# Reading a nanobody interface on MutS, one substitution at a time

A single tyrosine stands out on this patch of the target. It sits on a helix with acidic neighbors, close to a second helix lined with greasy side chains, and it offers a binder both a flat ring and a polar hydroxyl. The target is the DNA mismatch repair protein MutS from Mycoplasmatota, possibly only one domain of it. MutS is best known for recognizing mispaired bases in DNA.

The binder is a nanobody, numbered here sequentially along the chain rather than by an antibody scheme. Everything below is computed: a model predicts both the structures and how well each design binds, and nothing has been measured.

Target sequence: MFCIDLHGYDVNQAISKLEIALFEAQEQGYDMLEIITGNGMGVLKVVVEEYLREGNYEWEIERQGVYLVYLQN

Starting nanobody: QVQLQESGGGLVQAGGSLRLSCAASGNTSSIILIGWYRQAPGKEREFVAGIFGTLPISADSVKGRFTISRDNAKNTVYLQMNSLKPEDTAVYYCAALLRGSPDSYWGQGTQVTVSS

Here is the predicted structure of the unmutated complex.
């Protein structure tokens, strides 16, 4: 499983890293991406969820502060 | 390939208000996130508020006091800052992230100083 930890990054950095991770995970043939936002500031939660919704990804909350994205290969 | 120009900073007494503007030009149709960060001396830069797509977002520290808005016809984002506190003293930077870009675009910054 491909995993990315966005904890400690600012909002702009987090989105840029998320875009890169989605590209890399698909290029490497992973079927899932795990995203860690942490339990802190809720802004990352809002941004990650909106990014995934707008991009029509299939995803779920694995646990608080952790998202699981299903990739199509 | 986006340029950002801030305006509206200045000196204000505690309890007062300021409105910051950030005018964007260039490849503005690709902006996925545009908004404001601030940095006080000796502190890390922190996110204040922004527009992600069409969704306004803000840091908890400014909720209820600061309001973010956008005029799409002018490609301008506004930060209305009310009930200002000395702790809000910082350089305020406009920043934009373009879809697919590894880096953000930044304005030059505008000083906001809140006196007691």
């Amino acid at each position: 499983m491909f995993c990315i930890d966005l904890h400690g990054y600012d909002v702009n950095q987090a989105i840029s890293k998320l875009e890169i991770a989605l590209f890399e995970a698909q290029e490497q043939g992973y079927d899932m991406l795990e995203i860690i936002t942490g339990n802190g500031m809720g802004v990352l939660k809002v941004v990650v969820e909106e990014y995934l919704r707008e991009g029509n990804y299939e995803w779920e909350i694995e646990r608080q502060g952790v998202y699981l994205v299903y990739l199509q290969n | 390939q986006v340029q950002l120009q801030e305006s509206g900073g200045g000196l204000v007494q505690a309890g007062g208000s300021l409105r910051l503007s950030c005018a964007a030009s260039g490849n503005t149709s690709s902006i996925i996130l545009i908004g404001w960060y601030r940095q006080a001396p000796g502190k890390e830069r922190e996110f204040v508020a922004g527009i992600f797509g069409t969704l306004p977002i803000s840091a908890d520290s400014v909720k209820g006091r600061f309001t973010i808005s956008r005029d799409n016809a002018k490609n301008t984002v506004y930060l209305q800052m009310n009930s200002l506190k000395p702790e809000d003293t910082a350089v305020y930077y406009c920043a934009a992230l373009l879809r697919g870009s590894p880096d953000s675009y930044w304005g030059q910054g505008t000083q906001v100083t809140v006196s007691s």

The tyrosine is the target's Tyr51. Around it lie the target's Val43, Val47, Glu50 and Glu54, and across from them Val11, Asn12, Ile15, Ser16, Glu19 and Ile20, with Asp10 in a loop. In the starting model, the nanobody's Phe52 covers Ile15, Val47, Glu50 and Tyr51, while its framework Tyr37 hydrogen-bonds to Asp10 and Asn12. Each mutant below is compared with the current lead, the best design so far.

## 1. Proline 102 to glutamate

Pro102 sits in CDR3 of the nanobody, near the target's Ser16 but scarcely in contact with it. The substitution swaps a compact, nonpolar side chain for a longer, charged one.

With glutamate in place, the binder plausibly binds the target better, according to the prediction, and it becomes the current lead. Glu102 now rests against the target's Ile20. The longer side chain probably helps by reaching that residue, though the contacts show no partner for its charge.

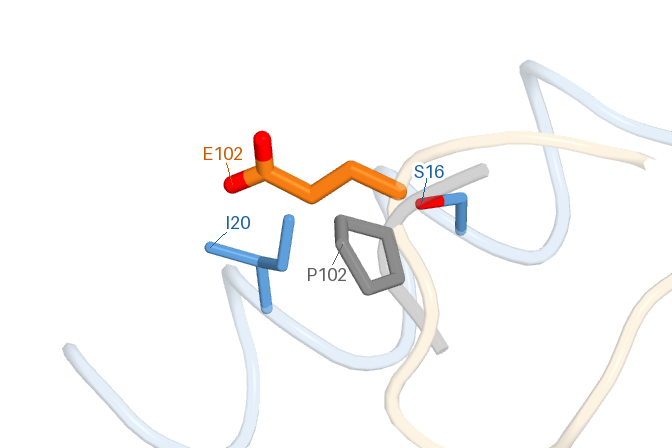
Proline 102 to glutamate, with the old side chain in gray, the new one in orange, and the target's Ser16 and Ile20 in blue. The close-ups each come from a single predicted structure, whose polar contacts are dashed; the text goes by what most predictions agree on, which may be fewer bonds.

## 2. Phenylalanine 52 to tyrosine

Phe52, in CDR2, is the nanobody's broadest hydrophobic contact, touching the target's Ile15, Val47, Glu50 and Tyr51. Tyrosine keeps the ring and adds a hydroxyl.

The complex between the target and this mutant is predicted to bind less tightly than the current lead, so phenylalanine stays. Tyr52 still meets Ile15, Glu50 and Tyr51 but loses Val47, and the nanobody's Ile32 loses Tyr51. The likely reason is that a polar hydroxyl fits poorly in a largely greasy pocket.

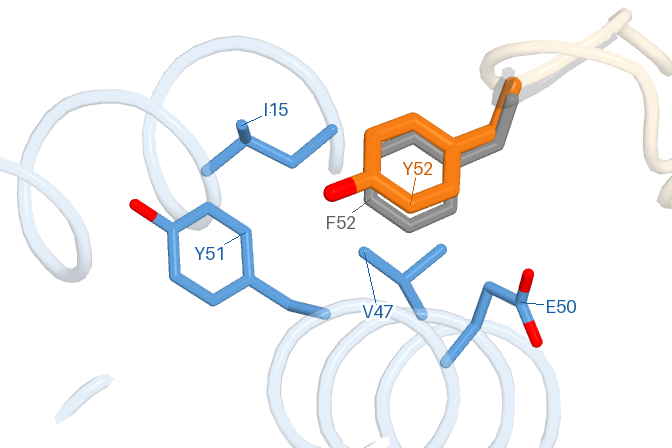
Phenylalanine 52 to tyrosine, beside the target's Ile15, Val47, Glu50 and Tyr51.

## 3. Glycine 100 to phenylalanine

Gly100, in CDR3, has no side chain to offer. Its backbone hydrogen-bonds to the target's Glu19. Phenylalanine adds a large aromatic ring at that point.

As a variant of the current lead, this mutant is a stronger predicted binder, and it takes over as lead. The backbone hydrogen bond survives and the ring lies against Glu19. Elsewhere on the nanobody, Ile32 gains Ile15, Leu97 gains Ser16, and Arg99 forms a salt bridge with Glu19. The added bulk probably supplies contact surface that glycine cannot.

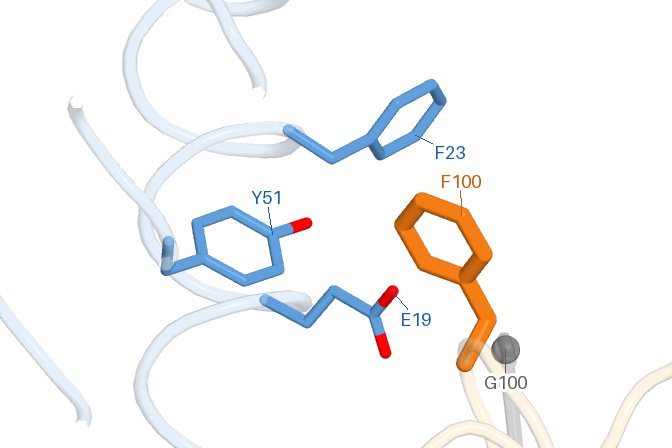
Glycine 100 to phenylalanine, beside the target's Glu19, Phe23 and Tyr51.

## 4. Isoleucine 57 to glycine, with phenylalanine 100 to asparagine

Two nanobody positions change together. Ile57, in CDR2, lies close to the target's Val11, Val43, Val46 and Val47 without pressing firmly on any of them. Phe100 holds Glu19 through its backbone and its ring.

The predicted effect of the pair is strongly unfavorable for binding, and neither substitution is kept. The model finds no placement it trusts, so there are no new contacts to read. Both changes remove hydrophobic bulk, which may be the cause, but the pair cannot show which loss matters more.

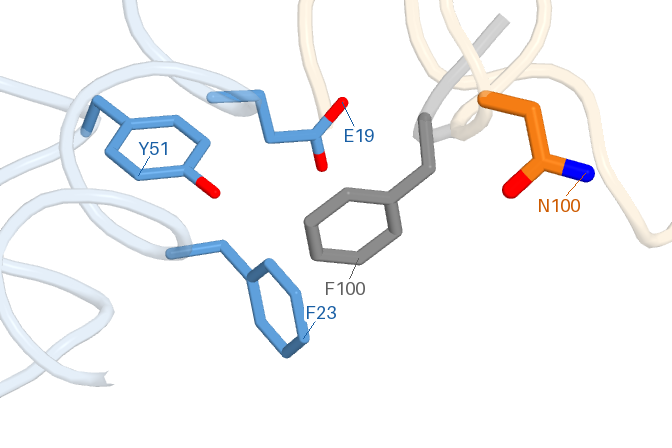
Phenylalanine 100 to asparagine, laid onto the earlier design's pose, near the target's Glu19, Phe23 and Tyr51.

## 5. Threonine 54 to lysine

Thr54 is in CDR2 of the nanobody and makes no lasting contact with the target. Lysine is longer and positively charged, and the target has acidic residues in this region.

Honestly, the mutant looks like a wash in the predictions, and the current lead keeps its threonine. Lys54 makes no steady contact either. Its charge apparently finds no partner, which would explain why so little changes.

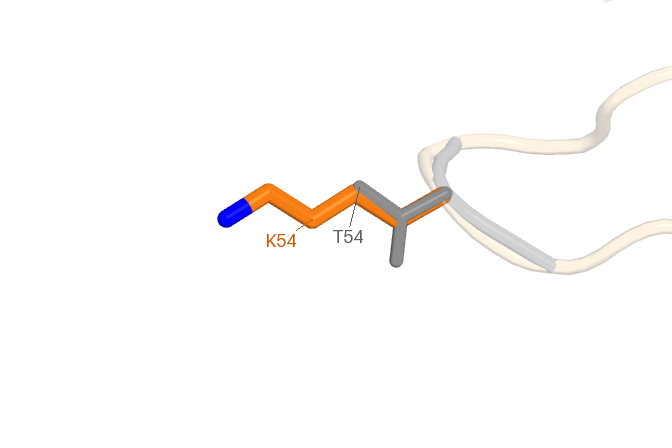
Threonine 54 to lysine, with no target residue close enough to be drawn.

## 6. Leucine 33 to threonine, with phenylalanine 100 to glycine

In the current lead, the nanobody's Leu33, in CDR1, packs against the target's Asn12 and Ile15. Threonine is smaller and more polar. The second substitution returns position 100 to its original glycine.

Basically, the pair pushes predicted binding sharply downward, and the lead stands. No reliable pose emerges. Glycine 100 was already present in the previous lead, which did have a readable interface, so suspicion falls on threonine 33, whose polarity probably suits this greasy contact badly.

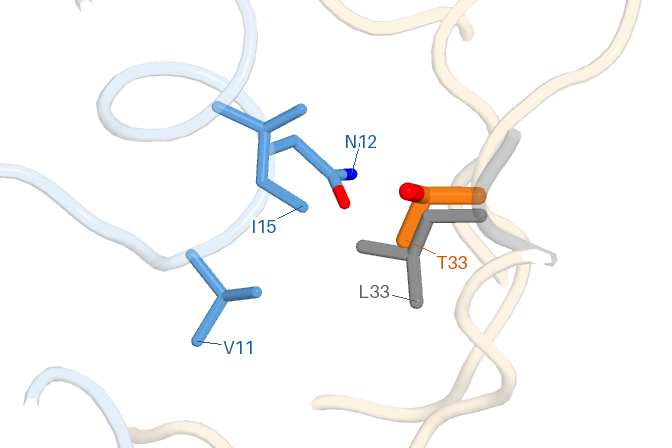
Leucine 33 to threonine, beside the target's Val11, Asn12 and Ile15.

## 7. Proline 56 to threonine

Pro56 belongs to the nanobody's CDR2 and has no steady contact with the target. Threonine is similar in size but carries a hydroxyl.

With threonine in place, the binder plausibly binds the target worse, by the model's estimate, and proline is retained. Thr56 touches nothing steadily, yet its neighbors shift: Leu33 trades Ile15 for Val11, Ile57 gains Val47, and both Ile32 and Phe52 lose Ile15. Weaker cover over Ile15 fits the result, but the contacts do not say why this substitution causes it.

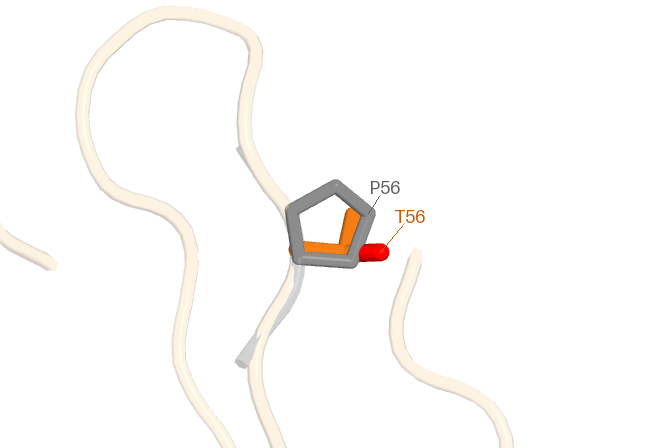
Proline 56 to threonine, with no target residue close enough to be drawn.

## 8. Phenylalanine 52 to leucine

Here is Phe52 again, still spanning the target's Ile15, Val47, Glu50 and Tyr51. Leucine is hydrophobic too, but smaller and without a ring.

The complex with this mutant is predicted to be less tight than the current lead, which remains in place. Leu52 keeps Ile15, Val47 and Glu50 but loses Tyr51. The nanobody's Arg99 also loses its hydrogen bond to Tyr51, and Ile32 loses Ile15, while Leu33 gains Val11 and Ile57 gains Val47. Leucine is probably too small to cover the tyrosine as well.

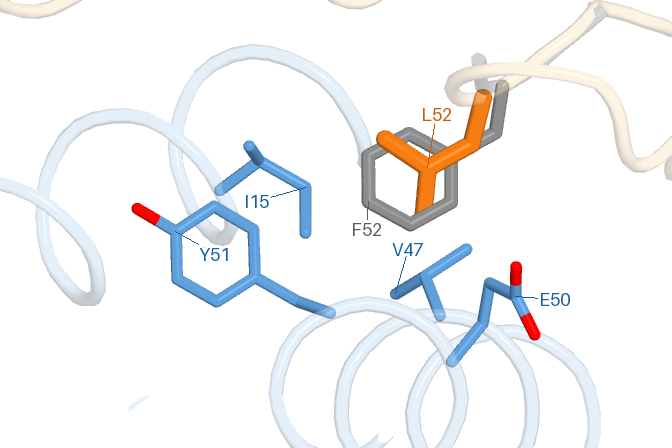
Phenylalanine 52 to leucine, beside the target's Ile15, Val47, Glu50 and Tyr51.

## 9. Leucine 33 to alanine, with serine 104 to asparagine

Leu33 of the nanobody packs against the target's Asn12 and Ile15, and Ser104, in CDR3, hydrogen-bonds to Asn12. Alanine shortens the first side chain, and asparagine lengthens the second.

As a variant of the current lead, the double mutant is a much weaker predicted binder, and it is set aside. Ala33 hardly reaches Asn12 or Ile15. Asn104 keeps the hydrogen bond and adds packing on Asn12. Ile57 gains Val43, but Ile32 and Arg99 lose contacts with Tyr51, and Tyr37 loses its hydrogen bond to the backbone of Val11. Alanine's small size is a plausible culprit, though the pair does not isolate it.

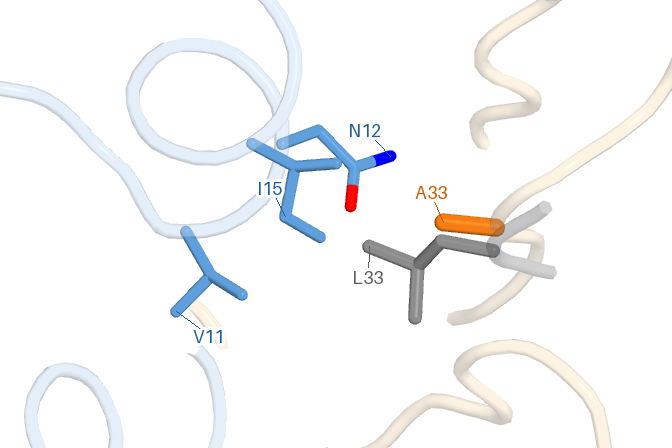
Leucine 33 to alanine, beside the target's Val11, Asn12 and Ile15.

## 10. Alanine 96 to histidine, with arginine 99 to lysine

Both positions are in the nanobody's CDR3. Ala96 comes near the target's Asn12 with little real contact. Arg99 packs on Glu19, forms a salt bridge with it and hydrogen-bonds to Tyr51.

The predicted effect is strongly unfavorable for binding, so alanine and arginine stay. The model offers no dependable pose. Lysine keeps the positive charge, so lost charge is not an obvious explanation. Histidine's extra bulk may crowd the interface, but the two effects cannot be separated.

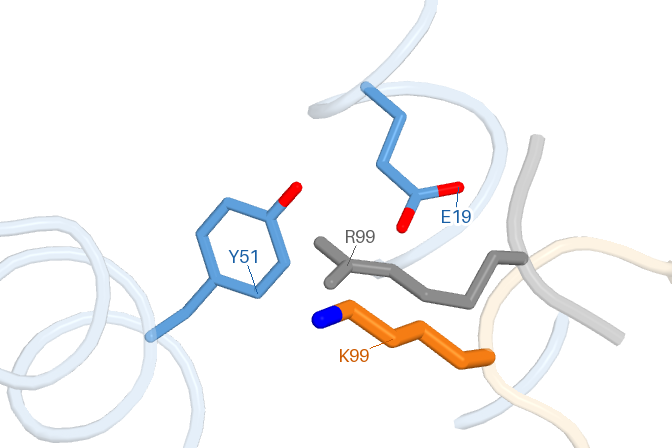
Arginine 99 to lysine, beside the target's Glu19 and Tyr51.

## 11. Leucine 97 to tyrosine, with phenylalanine 100 to tyrosine

Leu97, in CDR3 of the nanobody, packs against the target's Asn12, Ile15 and Ser16. Phe100 covers Glu19. Both become tyrosine, which makes position 97 much larger and both positions more polar.

Honestly, the double mutant looks like a big step backward in the predictions, and the lead is unchanged. Again no pose is trustworthy. Tyrosine may be too large for the space leucine 97 fills, but the shared result cannot assign the blame.

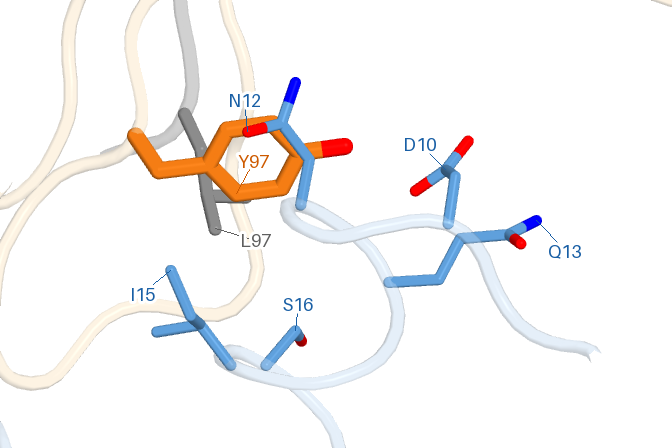
Leucine 97 to tyrosine, beside the target's Asp10, Asn12, Gln13, Ile15 and Ser16.

## 12. Isoleucine 32 to valine

Ile32, in CDR1 of the nanobody, packs on the target's Ile15 and Tyr51. Valine is the same kind of side chain, slightly smaller.

Basically, the substitution pushes predicted binding downward, and isoleucine remains. Val32 only grazes Ile15 and no longer meets Tyr51, while Arg99 loses its hydrogen bond to that same tyrosine. The missing bulk probably leaves this contact underfilled.

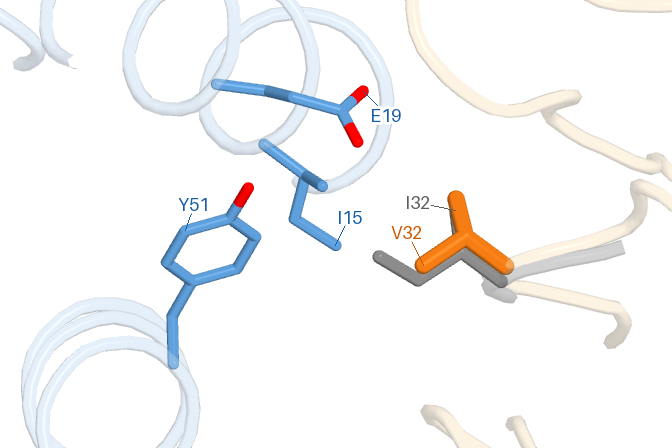
Isoleucine 32 to valine, beside the target's Ile15, Glu19 and Tyr51.

## 13. Arginine 99 to glutamate

Arg99 of the nanobody still pairs with the target's Glu19 and hydrogen-bonds to Tyr51. Glutamate reverses its charge.

With glutamate in place, the binder plausibly binds the target worse, as modelled, and arginine is kept. Glu99 has only a marginal contact with Glu19, and the salt bridge and hydrogen bond are gone. Leu97 also loses Ser16, though Ile57 gains Val43. Two negative charges facing each other likely repel.

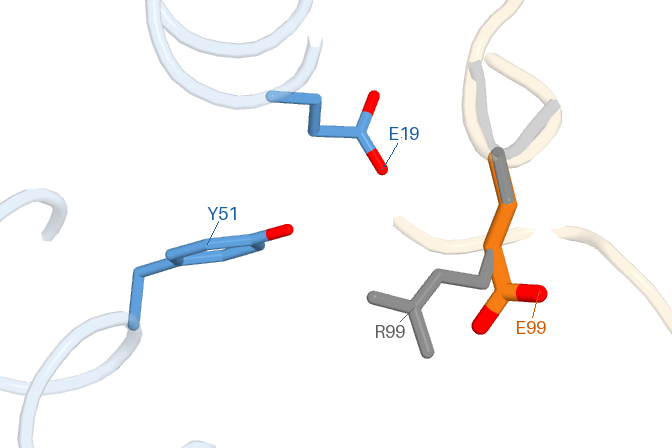
Arginine 99 to glutamate, beside the target's Glu19 and Tyr51.

## 14. Leucine 33 to valine, with glycine 53 to leucine

The nanobody's Leu33 packs on the target's Asn12 and Ile15. Gly53, in CDR2, has no steady contact. One side chain shrinks slightly while the other appears from nothing.

The complex with this double mutant is predicted to bind more tightly than the current lead, and both substitutions carry forward. Val33 keeps Ile15 but drops Asn12, Leu53 packs on Glu54, and Ile57 gains Val43. Tyr37 loses its hydrogen bond to the backbone of Val11, and Arg99 loses the one to Tyr51. Leucine 53's new contact may outweigh these losses, but the two changes are not tested apart.

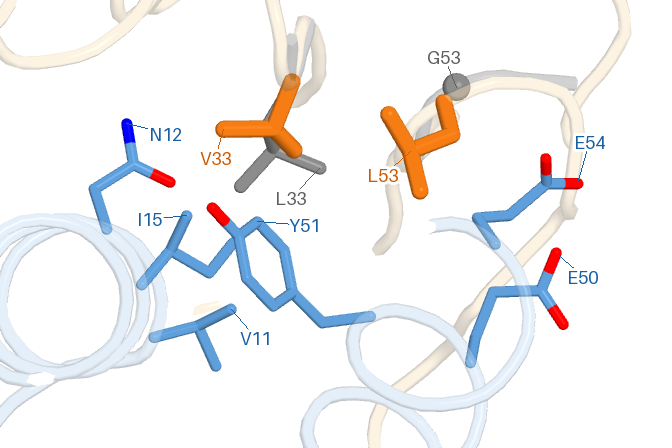
Leucine 33 to valine and glycine 53 to leucine, beside the target's Val11, Asn12, Ile15, Glu50, Tyr51 and Glu54.

## 15. Leucine 97 to isoleucine

Leu97 of the nanobody touches the target's Asn12, Ile15 and Ser16. Isoleucine has the same size and greasiness but a different shape.

As a variant of the current lead, this mutant is a weaker predicted binder, and leucine stays. Ile97 meets the same three residues, and Glu102 gains Ile20, but Ser104 loses its hydrogen bond to Asn12. That lost polar contact may account for the drop.

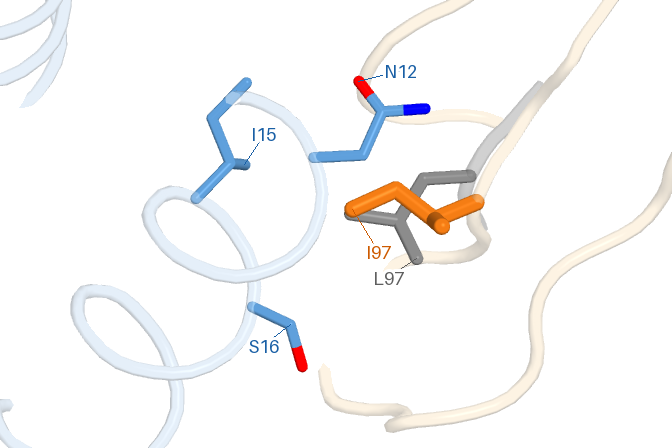
Leucine 97 to isoleucine, beside the target's Asn12, Ile15 and Ser16.

## 16. Serine 104 to histidine

Ser104, in the nanobody's CDR3, hydrogen-bonds to the target's Asn12. Histidine is also polar but far bulkier.

The predicted effect is strongly unfavorable for binding, and serine is retained. His104 packs on Asn12 without the hydrogen bond. Its size probably costs the site the close polar contact that the small serine allows.

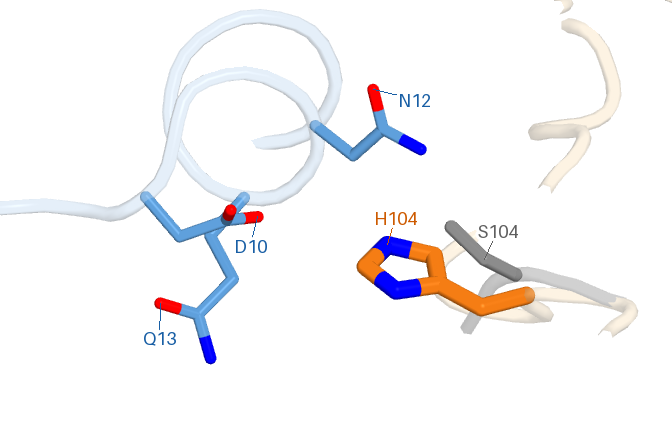
Serine 104 to histidine, beside the target's Asp10, Asn12 and Gln13.

## 17. Valine 33 to phenylalanine, with phenylalanine 52 to tryptophan

Val33 of the nanobody packs on the target's Ile15, and Phe52 spans Ile15, Val47, Glu50 and Tyr51. Both side chains grow, and they share Ile15 as a neighbor.

Honestly, the mutant looks like a large step backward in the predictions, and the lead holds. No confident placement results. Too much bulk around Ile15 is a reasonable guess, but the pair does not reveal which substitution does the harm.

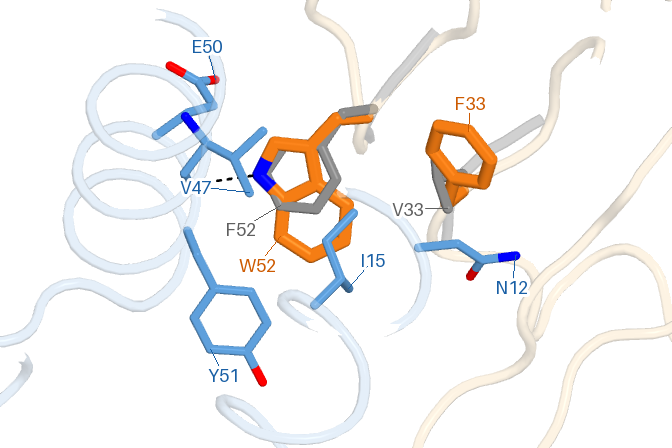
Valine 33 to phenylalanine and phenylalanine 52 to tryptophan, beside the target's Asn12, Ile15, Val47, Glu50 and Tyr51.

## The overall best

The best design is the lead from the fourteenth mutant. It carries glutamate 102, phenylalanine 100, valine 33 and leucine 53, and it is predicted to bind far better than the starting nanobody, with a confident modelled interface.

Final nanobody: QVQLQESGGGLVQAGGSLRLSCAASGNTSSIIVIGWYRQAPGKEREFVAGIFLTLPISADSVKGRFTISRDNAKNTVYLQMNSLKPEDTAVYYCAALLRFSEDSYWGQGTQVTVSS

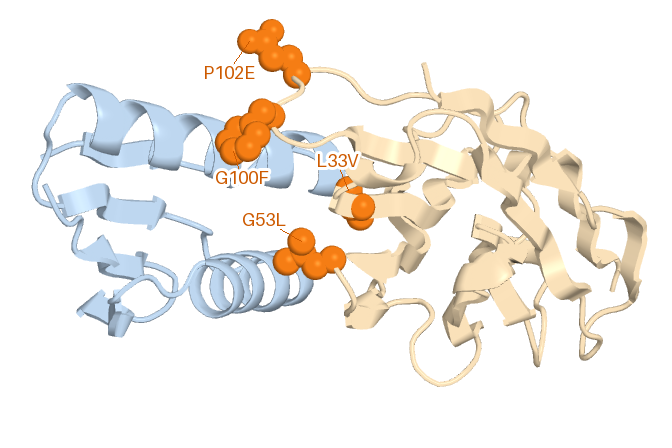
The whole final complex, with the target in pale blue, the binder in pale orange, and the side chains that differ from the start as orange spheres.

## What this target wants from a binder

The predictions favor a hydrophobic core around the target's Ile15 and Tyr51. Phenylalanine is the best choice tried at binder position 52: tyrosine and leucine each do worse alone, and tryptophan fails in a pair. Position 32 favors isoleucine over the smaller valine, and position 97 favors leucine over isoleucine. Position 33 seems to want a mid-sized greasy residue. Valine arrives in a successful pair, while threonine, alanine and phenylalanine all appear in failed ones.

Around that core, polar contacts need the right charge and size. Arginine 99 suits the target's Glu19, and glutamate there should be avoided. Serine 104 suits Asn12, where histidine is too costly. Phenylalanine 100 improves on glycine beside Glu19, while asparagine and tyrosine appear only in failed pairs.

The edges are less certain. Leucine 53 reaches Glu54, but its benefit is tied to valine 33. Glutamate 102 helps, although its contact with Ile20 does not persist in the final model. Lysine 54 gains nothing, and proline 56 is best left alone even though it touches nothing steadily.